# Tuning a nanobody against a DUF2551 protein, mutant by mutant

The target was a DUF2551 domain-containing protein from Methanohalobium.

Target sequence: MDSLQLKIKHRLQKFIEKDEDGVRSNILCVFLNKNKLTIDDLYSIITTKYNISRNSVASMVGYIQSKLGIIQSYKKDYKSPTVYYLKDKYAFIIKMVLKQKFTVS

Starting nanobody, numbered sequentially rather than by an antibody scheme: QVQLQESGGGLVQAGGSLRLSCAASGTDISYDHMGWYRQAPGKQREWVAGILGFGATGYADFVKGRFTISRDNAKNTVFLQMNSLKPEDTAVYYCNRFGFRTREPLGPWGKGTQVTVSS

Backbone model:
């Protein structure tokens, strides 16, 4: 694991330590299962389990992109919604961090 | 809205096997962390096994390799394969979604499916 991947692992561990209700881990699991998502796609999945606003979901995705650096985004054109997807090289780190937290409990 | 239906229970002799099913309707549960729980008469409900949205599994210590949780996302269904059953496995078994950090269920309990293991 190179030095950037190790930094991302530490950021993910801290991110999950704050996940009292499971929203953070569930969002990461959605990205692991679906390659491409809009905010509306993610919101429709998350709101079946949590009383959470669309704005809160959007803010969390923004945090995952800007502070964790594990997802990227694009727009096809100005009328299309932003599409987010996981950077392939970080999927194994996410799975490792989530599995460690699940197995220890 | 999510509706979960447990099935596959029954009466079996010790050492036997059963396969429990948890069929979901009303939503796609393929991204959910899913768990099996059980409650014996006079005891509190306890977590048995879990499967995370990305497929990692975990088991309570008393399972000792006898049970296997799995999922079939095409059928929107979670399974519990139960082998080498013991009389102490006698309980009503329930499935539910859980929030990852804790094993606490997120939704209301269903009716469950009775498993009875005779000596």
């Amino acid at each position: 694991m190179d030095s950037l991947q190790l930094k991302i692992k530490h950021r993910l561990q801290k991110f999950i330590e704050k996940d009292e209700d499971g929203v953070r881990s569930n969002i990461l699991c959605v990205f692991l299962n679906k390659n491409k998502l809009t905010i509306d796609d993610l919101y429709s999945i998350i709101t079946t389990k949590y009383n959470i606003s669309r704005n809160s979901v959007a803010s969390m995705v923004g945090y995952i992109q800007s502070k964790l650096g594990i997802i990227q985004s694009y727009k096809k054109d100005y009328k299309s919604p932003t599409v987010y997807y996981l950077k392939d090289k970080y999927a194994f780190i996410i799975k490792m961090v989530l599995k460690q937290k699940f197995t220890v409990s | 809205q999510v509706q979960l239906q447990e099935s596959g229970g029954g009466l079996v002799q010790a050492g036997g096997s059963l396969r429990l099913s948890c069929a979901a309707s009303g939503t796609d549960i393929s991204y959910d962390h899913m768990g099996w729980y059980r409650q014996a008469p006079g005891k509190q409900r306890e977590w048995v096994a879990g499967i995370l949205g990305f497929g990692a599994t975990g088991y309570a210590d008393f399972v000792k390799g006898r049970f296997t949780i799995s999922r079939d996302n095409a059928k929107n269904t979670v399974f519990l394969q139960m082998n080498s059953l013991k009389p102490e496995d006698t309980a009503v078994y329930y499935c539910n979604r859980f929030g990852f950090r804790t094993r606490e269920p997120l939704g209301p309990w269903g009716k469950g499916t009775q498993v009875t293991v005779s000596s």

All structures and effects described here came from computational prediction, and none was measured.

## 1. G99S+R101N

G99S+R101N, in CDR3, seemed inconsequential for predicted binding relative to the starting design, our first reference. Gly99 had only grazed the target, whereas Ser99 hydrogen-bonded to the backbone of target Asp21. Arg101 had rested on target Glu17 and Asp19; the shorter Asn101 kept only Asp19, adding a hydrogen bond to its backbone. Gains and losses may have cancelled, and neither mutation was kept.

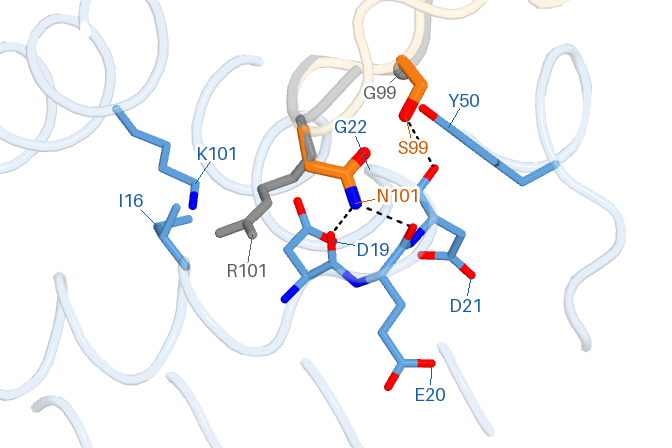
G99S+R101N near target Asp19, Glu20 and Asp21, with old side chains gray, new ones orange and target residues blue. Here and below, any dashes link polar atoms that lie close in one sampled model; the text counts only contacts that most of the models share.

## 2. S30L

For the S30L mutant, in CDR1, expected binding was on par with the reference's. Ser30 had brushed target Asn33, and leucine found no lasting contact. The added hydrophobic surface apparently had nothing to settle against, and serine stayed.

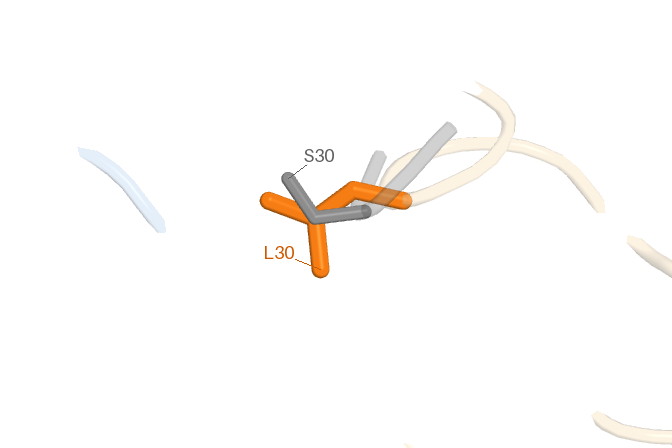
S30L, with no target residue near enough to be drawn.

## 3. D32T

The prediction for D32T, in CDR1: probably a neutral change. Asp32 had formed a salt bridge with target Lys49, and Thr32 lay against the same lysine with a hydrogen bond instead. Binder Tyr31 gained contacts with target Cys29 and Lys34, and binder Arg97 bonded to the Lys49 backbone. The negative charge therefore looked replaceable, but the reference was unchanged.

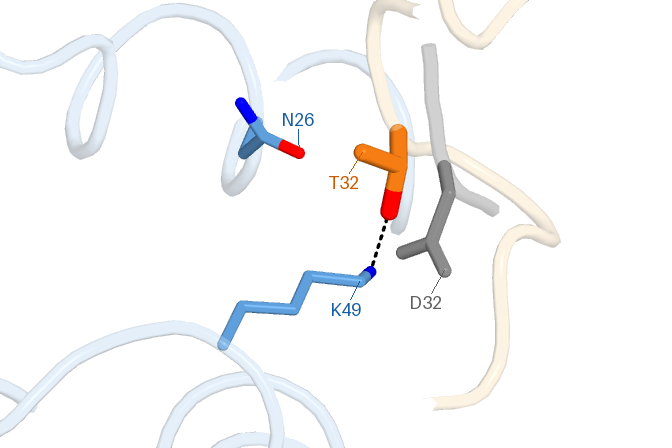
D32T beside target Asn26 and Lys49.

## 4. D32W+F54Y

Placed in the reference, D32W+F54Y appeared favorable to modelled binding. Trp32 gave up the salt bridge but spread across target Asn26, Ile46, Lys49 and Tyr50. An indole ring suits such a surface, since it can cover both hydrophobic residues and the aliphatic stem of a lysine. In CDR2, Tyr54 kept phenylalanine's contacts with target Leu32, Lys95 and Leu98 and added hydrogen bonds to the backbones of Lys95 and Lys99.

Elsewhere, new hydrogen bonds reached target Asn33, Thr48 and Lys49, while binder Arg101 left target Glu17 and Asp19. This mutant alone could not divide the credit, and both mutations entered the reference.

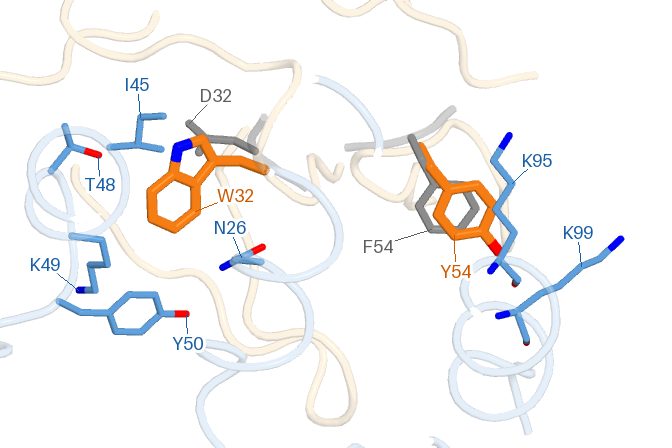
D32W+F54Y with target Asn26, Lys49, Tyr50, Lys95 and Lys99.

## 5. G53A

With G53A, in CDR2, binding was expected to be weaker than the reference's. The backbone of Gly53 had hydrogen-bonded to target Asn33, whereas Ala53 touched target Cys29 instead. Even a methyl group may have been enough to shift the loop off that bond. Glycine was retained.

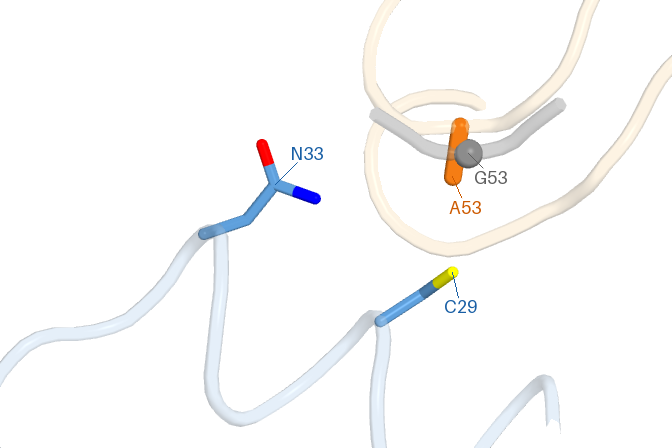
G53A beside target Cys29 and Asn33.

## 6. Y54S

Y54S was predicted to give a probably better binder. Serine lost tyrosine's hydrogen bonds and its contacts with target Leu32 and Leu98, touching only Lys95. Meanwhile, binder Ser30 settled against target Asn33, and binder Trp32 reached target Ile45. A smaller residue in CDR2 may have let CDR1 seat more closely, which shows why the whole interface deserves a look after each mutation. This mutant became the reference.

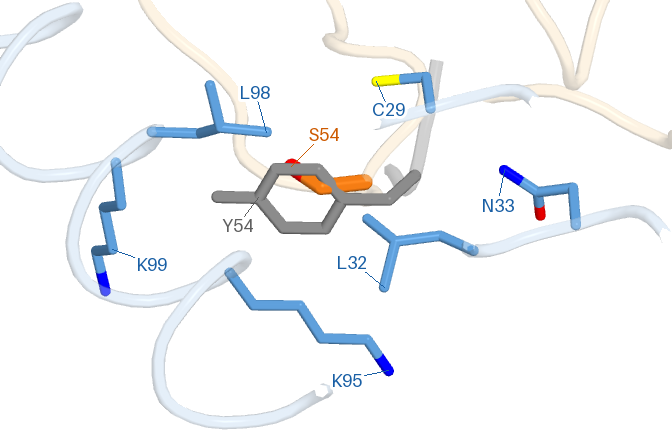
Y54S with target Leu32, Lys95, Leu98 and Lys99.

## 7. S30R

S30R seemed to make little difference to computed binding. Like serine, Arg30 lay against target Asn33 and hydrogen-bonded to it through the binder's backbone, an interaction that needs no particular side chain. The reference kept serine.

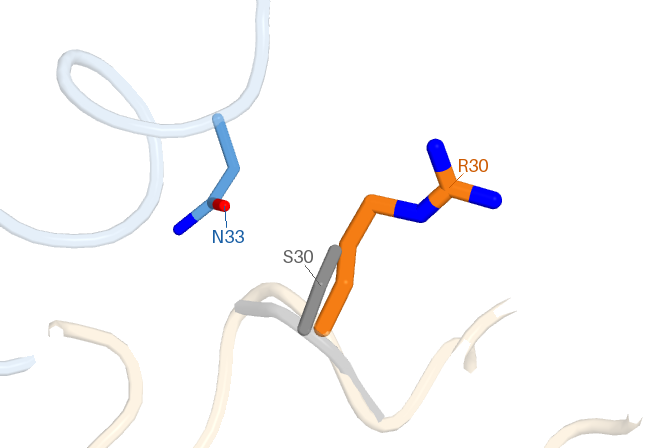
S30R beside target Asn33.

## 8. G99N

For G99N, expected binding was far weaker than the reference's. Gly99 had made only glancing contact with target Asp21, and the mutant could not be placed reliably on the target. No contacts were therefore available to explain the drop in this background, and the mutant was set aside.

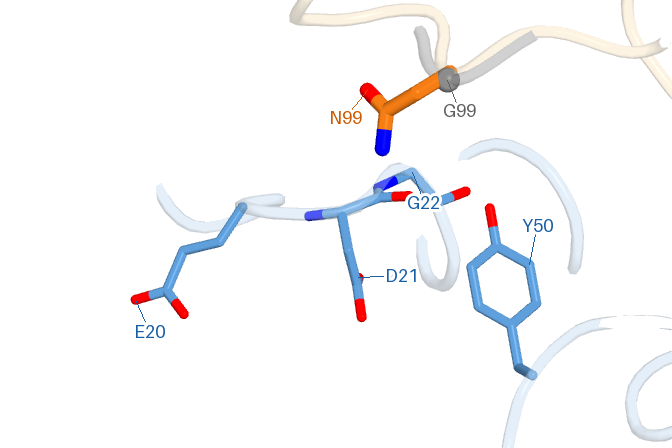
G99N laid onto the reference's pose, near target Glu20, Asp21, Gly22 and Tyr50.

## 9. S30R+Y31F+L106A

The prediction for S30R+Y31F+L106A: probably a better binder. Arg30 preserved the contacts with target Asn33. Phe31 covered target Val30, Asn33, Lys34 and Ile45 just as tyrosine had, suggesting that the hydroxyl was dispensable. In CDR3, Ala106 still touched target Lys49 but lacked leucine's backbone hydrogen bond to it.

That lysine gained contact with binder Arg97 and a bond to the backbone of binder Phe98, while binder His33 bonded to target Asn26. S30R alone had been neutral, so the benefit presumably involved the other mutations or the combination. All three were carried forward.

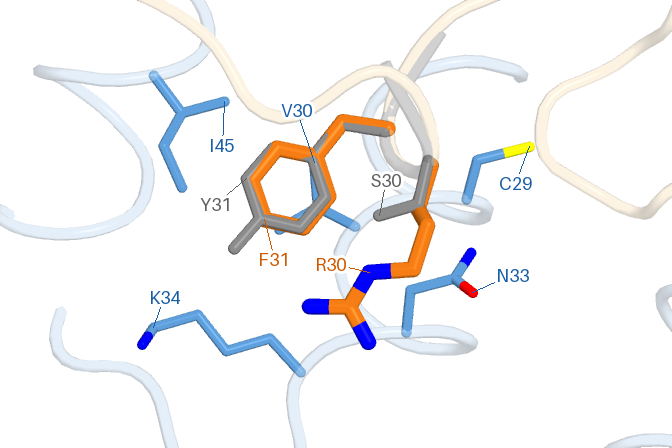
S30R and Y31F with target Val30, Asn33, Lys34 and Ile45.

## 10. F31E+H33F+L52F

F31E+H33F+L52F appeared strongly unfavorable to predicted binding, and no dependable pose emerged. In the reference, Phe31 had covered the patch around target Val30 and Ile45, His33 had hydrogen-bonded to target Ser25 and Asn26, and Leu52 in CDR2 had met target Leu98 and Phe102. Charge on a partly hydrophobic patch, lost polar bonds or extra bulk could each have been responsible. None of the mutations was kept.

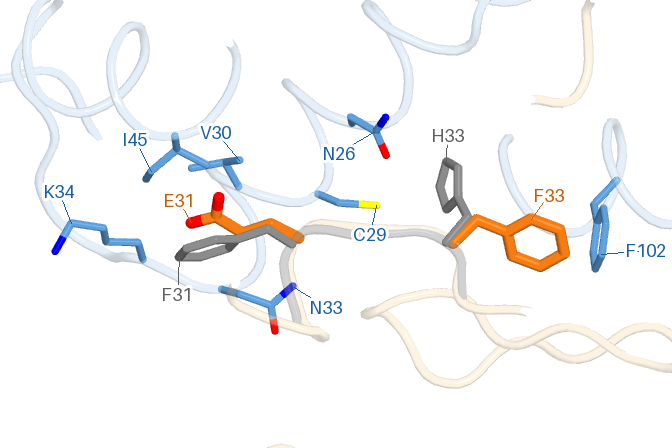
F31E and H33F laid onto the reference's pose, with target Asn26, Val30, Lys34 and Ile45.

## 11. R97E

The R97E mutant, in CDR3, was expected to bind more weakly than the reference. Arg97 had hydrogen-bonded to the side chain and backbone of target Thr48 and leaned on Lys49. Glu97 scarcely reached that lysine, and binder Phe98 and Ala106 also lost their interactions with it. Although glutamate complements lysine in charge, arginine's reach and hydrogen-bond donors apparently mattered more. Arg97 stayed.

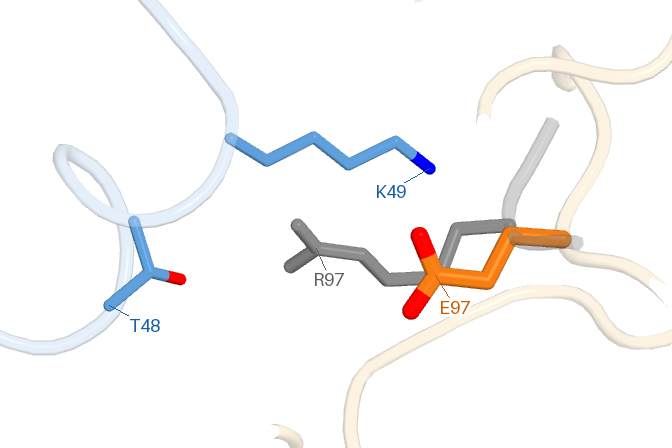
R97E beside target Thr48 and Lys49.

## 12. S54E

S54E came out of the prediction as probably a much worse binder. Glu54 touched target Leu32 and Leu98 as well as Lys95, and the backbone of binder Phe31 gained a bond to target Asn26. However, binder His33 lost its packing against target Ser25 and its bond to Asn26, and binder Phe98 lost its bond to target Lys49. As with tyrosine, a larger residue here may have gained local contacts at the expense of the overall fit. Serine remained.

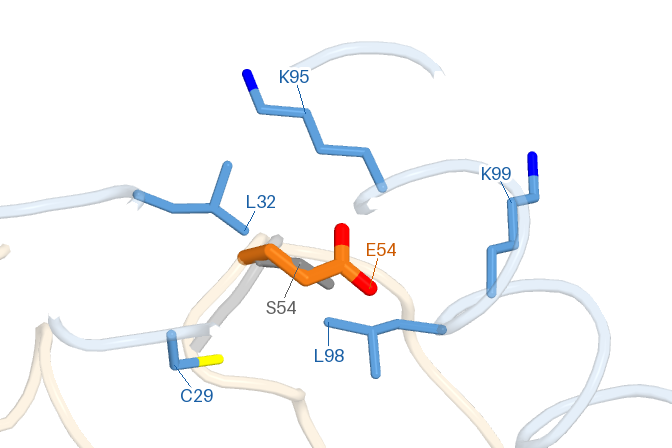
S54E with target Leu32, Lys95 and Leu98.

## 13. G99N

Placed in the current reference, G99N seemed favorable to predicted binding. Gly99 had only skimmed the target around Asp21 and Gly22, whereas Asn99 hydrogen-bonded to the backbone of Glu20 in that loop. Binder His33 lost its packing against target Ser25, and binder Phe98 its bond to target Lys49.

The same mutation had fared far worse in mutant 8, before S30R+Y31F+L106A. Its effect thus appeared to depend on the background, though the contacts did not reveal how. Asn99 joined the reference.

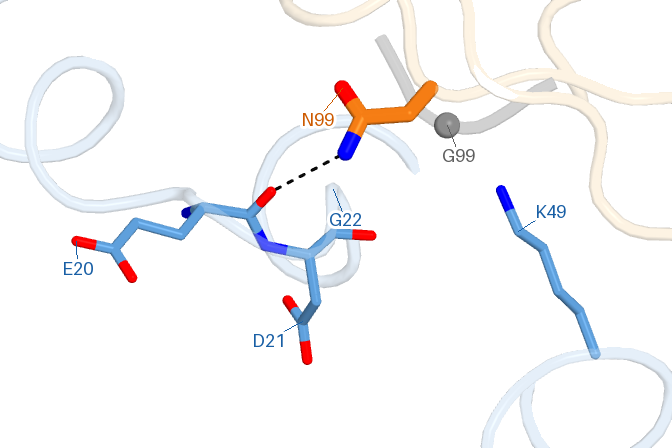
G99N near target Glu20, Asp21, Gly22 and Lys49.

## 14. F31W+G50R+L52P

For F31W+G50R+L52P, expected binding fell far below the reference's, and the mutant's placement was uncertain. Phe31 had occupied the patch around target Val30, while in CDR2 Gly50 had just reached target Phe102 and Leu52 had rested on Leu98 and Phe102. Tryptophan or arginine may have crowded these sites, or proline may have distorted the loop. The causes could not be separated, and all three were dropped.

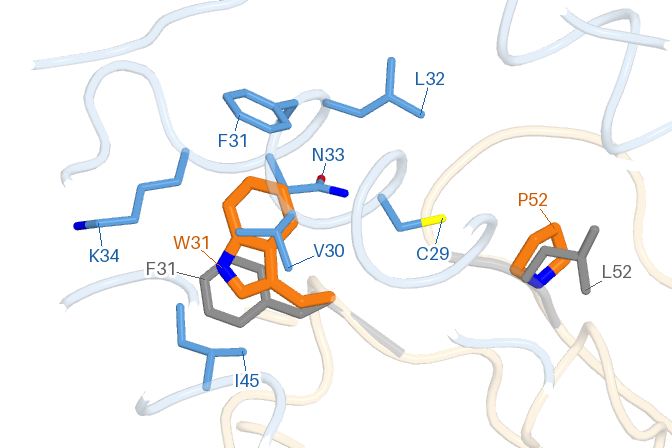
F31W and L52P laid onto the reference's pose, with target Cys29, Val30, Asn33 and Ile45.

## 15. R103N

The prediction for R103N, in CDR3: probably a far worse binder. Arg103 had only brushed target Phe102, yet the mutant yielded no trustworthy complex. So slight a contact did not explain the loss. Arginine was retained.

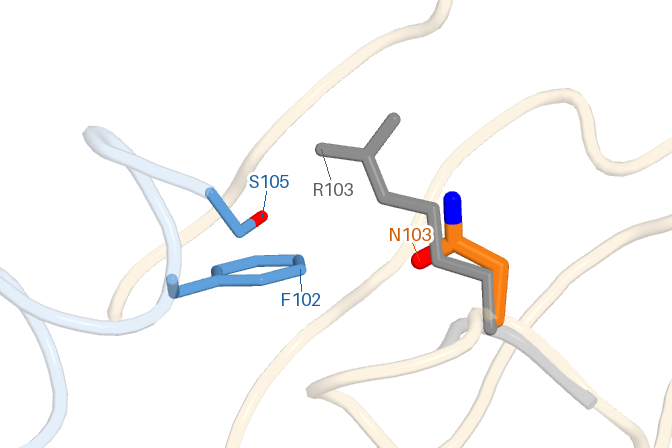
R103N laid onto the reference's pose, near target Phe102 and Ser105.

## 16. W32D

The reversion W32D appeared unfavorable to modelled binding. Asp32 recovered the salt bridge with target Lys49 and hydrogen-bonded to Asn26, but gave up tryptophan's contacts with Ile45, Ile46 and Tyr50. Binder Arg97 also lost a bond to target Thr48. By isolating position 32, this mutant suggested that broad packing was worth more there than a charge pair. Trp32 stayed.

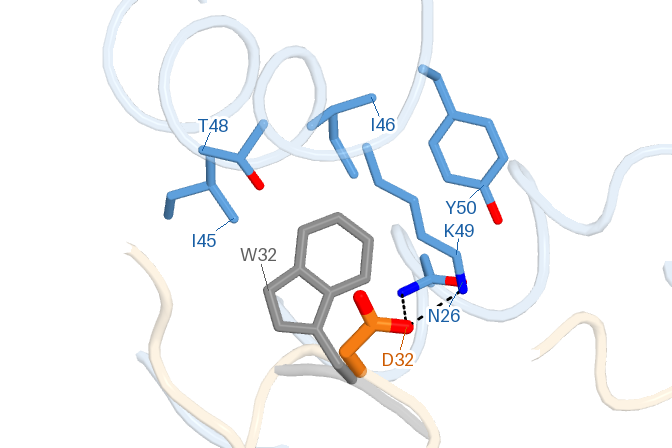
W32D with target Asn26, Ile45, Ile46, Lys49 and Tyr50.

## 17. H33M

With H33M, in CDR1, binding was expected to be far weaker than the reference's. His33 had hydrogen-bonded to Ser25 and Asn26 on a target helix, whereas methionine merely lay against Ser25. These polar residues probably needed a partner like histidine, whose ring nitrogens can donate and accept hydrogen bonds. The mutation was not kept.

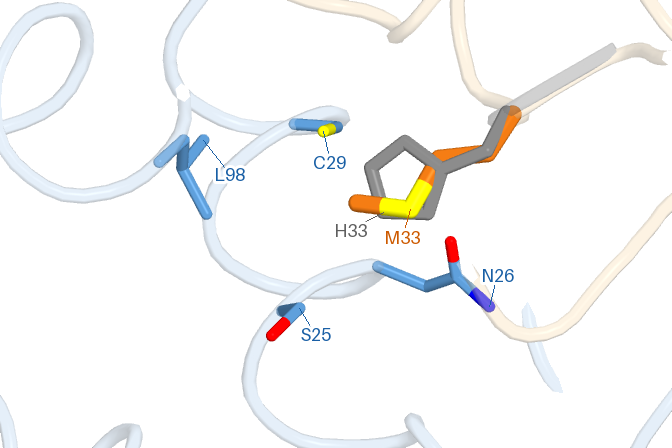
H33M with target Ser25, Asn26, Cys29 and Leu98.

## 18. A56G+F98I

A56G+F98I was predicted to give a probably much worse binder, with no convincing position on the target. Ala56 in CDR2 had touched target Lys99, and Phe98 in CDR3 had rested against target Phe102. Glycine may have loosened CDR2, or isoleucine may have been a poor substitute for an aromatic ring; neither was tried alone. The reference stood.

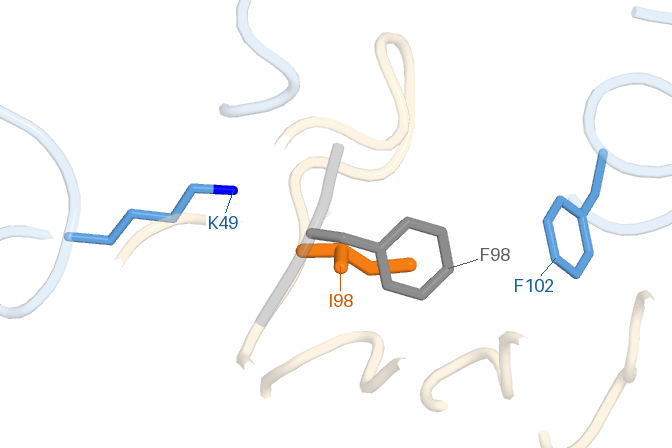
F98I laid onto the reference's pose, near target Lys49 and Phe102.

## The final design and what the target favored

The best design was mutant 13, carrying S30R+Y31F+D32W+F54S+G99N+L106A. It was predicted to bind far better than the start, and its interface was modelled with confidence.

Final sequence: QVQLQESGGGLVQAGGSLRLSCAASGTDIRFWHMGWYRQAPGKQREWVAGILGSGATGYADFVKGRFTISRDNAKNTVFLQMNSLKPEDTAVYYCNRFNFRTREPAGPWGKGTQVTVSS

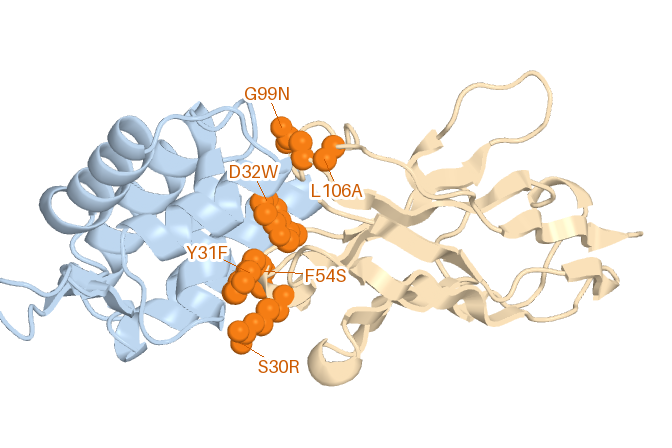
The final complex, with the target pale blue, the binder pale orange and side chains that differ from the start as orange spheres.

In CDR1, the predictions favored a large aromatic residue at 32 over target Ile45, Ile46, Lys49 and Tyr50, and a hydrogen-bonding histidine at 33 facing target Ser25 and Asn26. Phenylalanine or tyrosine at 31 covered target Val30 and Ile45, while position 30 was tolerant. In CDR2, they favored small residues: glycine at 53, bonded to target Asn33, and serine at 54. In CDR3, they favored arginine at 97 for target Thr48, arginine at 103 for unclear reasons, and asparagine at 99 only once S30R+Y31F+L106A was present.

Binder Trp47, Leu52, Phe98 and Phe100 formed a hydrophobic cluster around target Phe102. None was tested alone, but every mutant that altered this cluster fared far worse. The predictions therefore favored leaving it intact, and avoiding aspartate in place of Trp32, methionine at 33, added bulk at 53 or 54, and glutamate at 54 or 97, even with a target lysine nearby.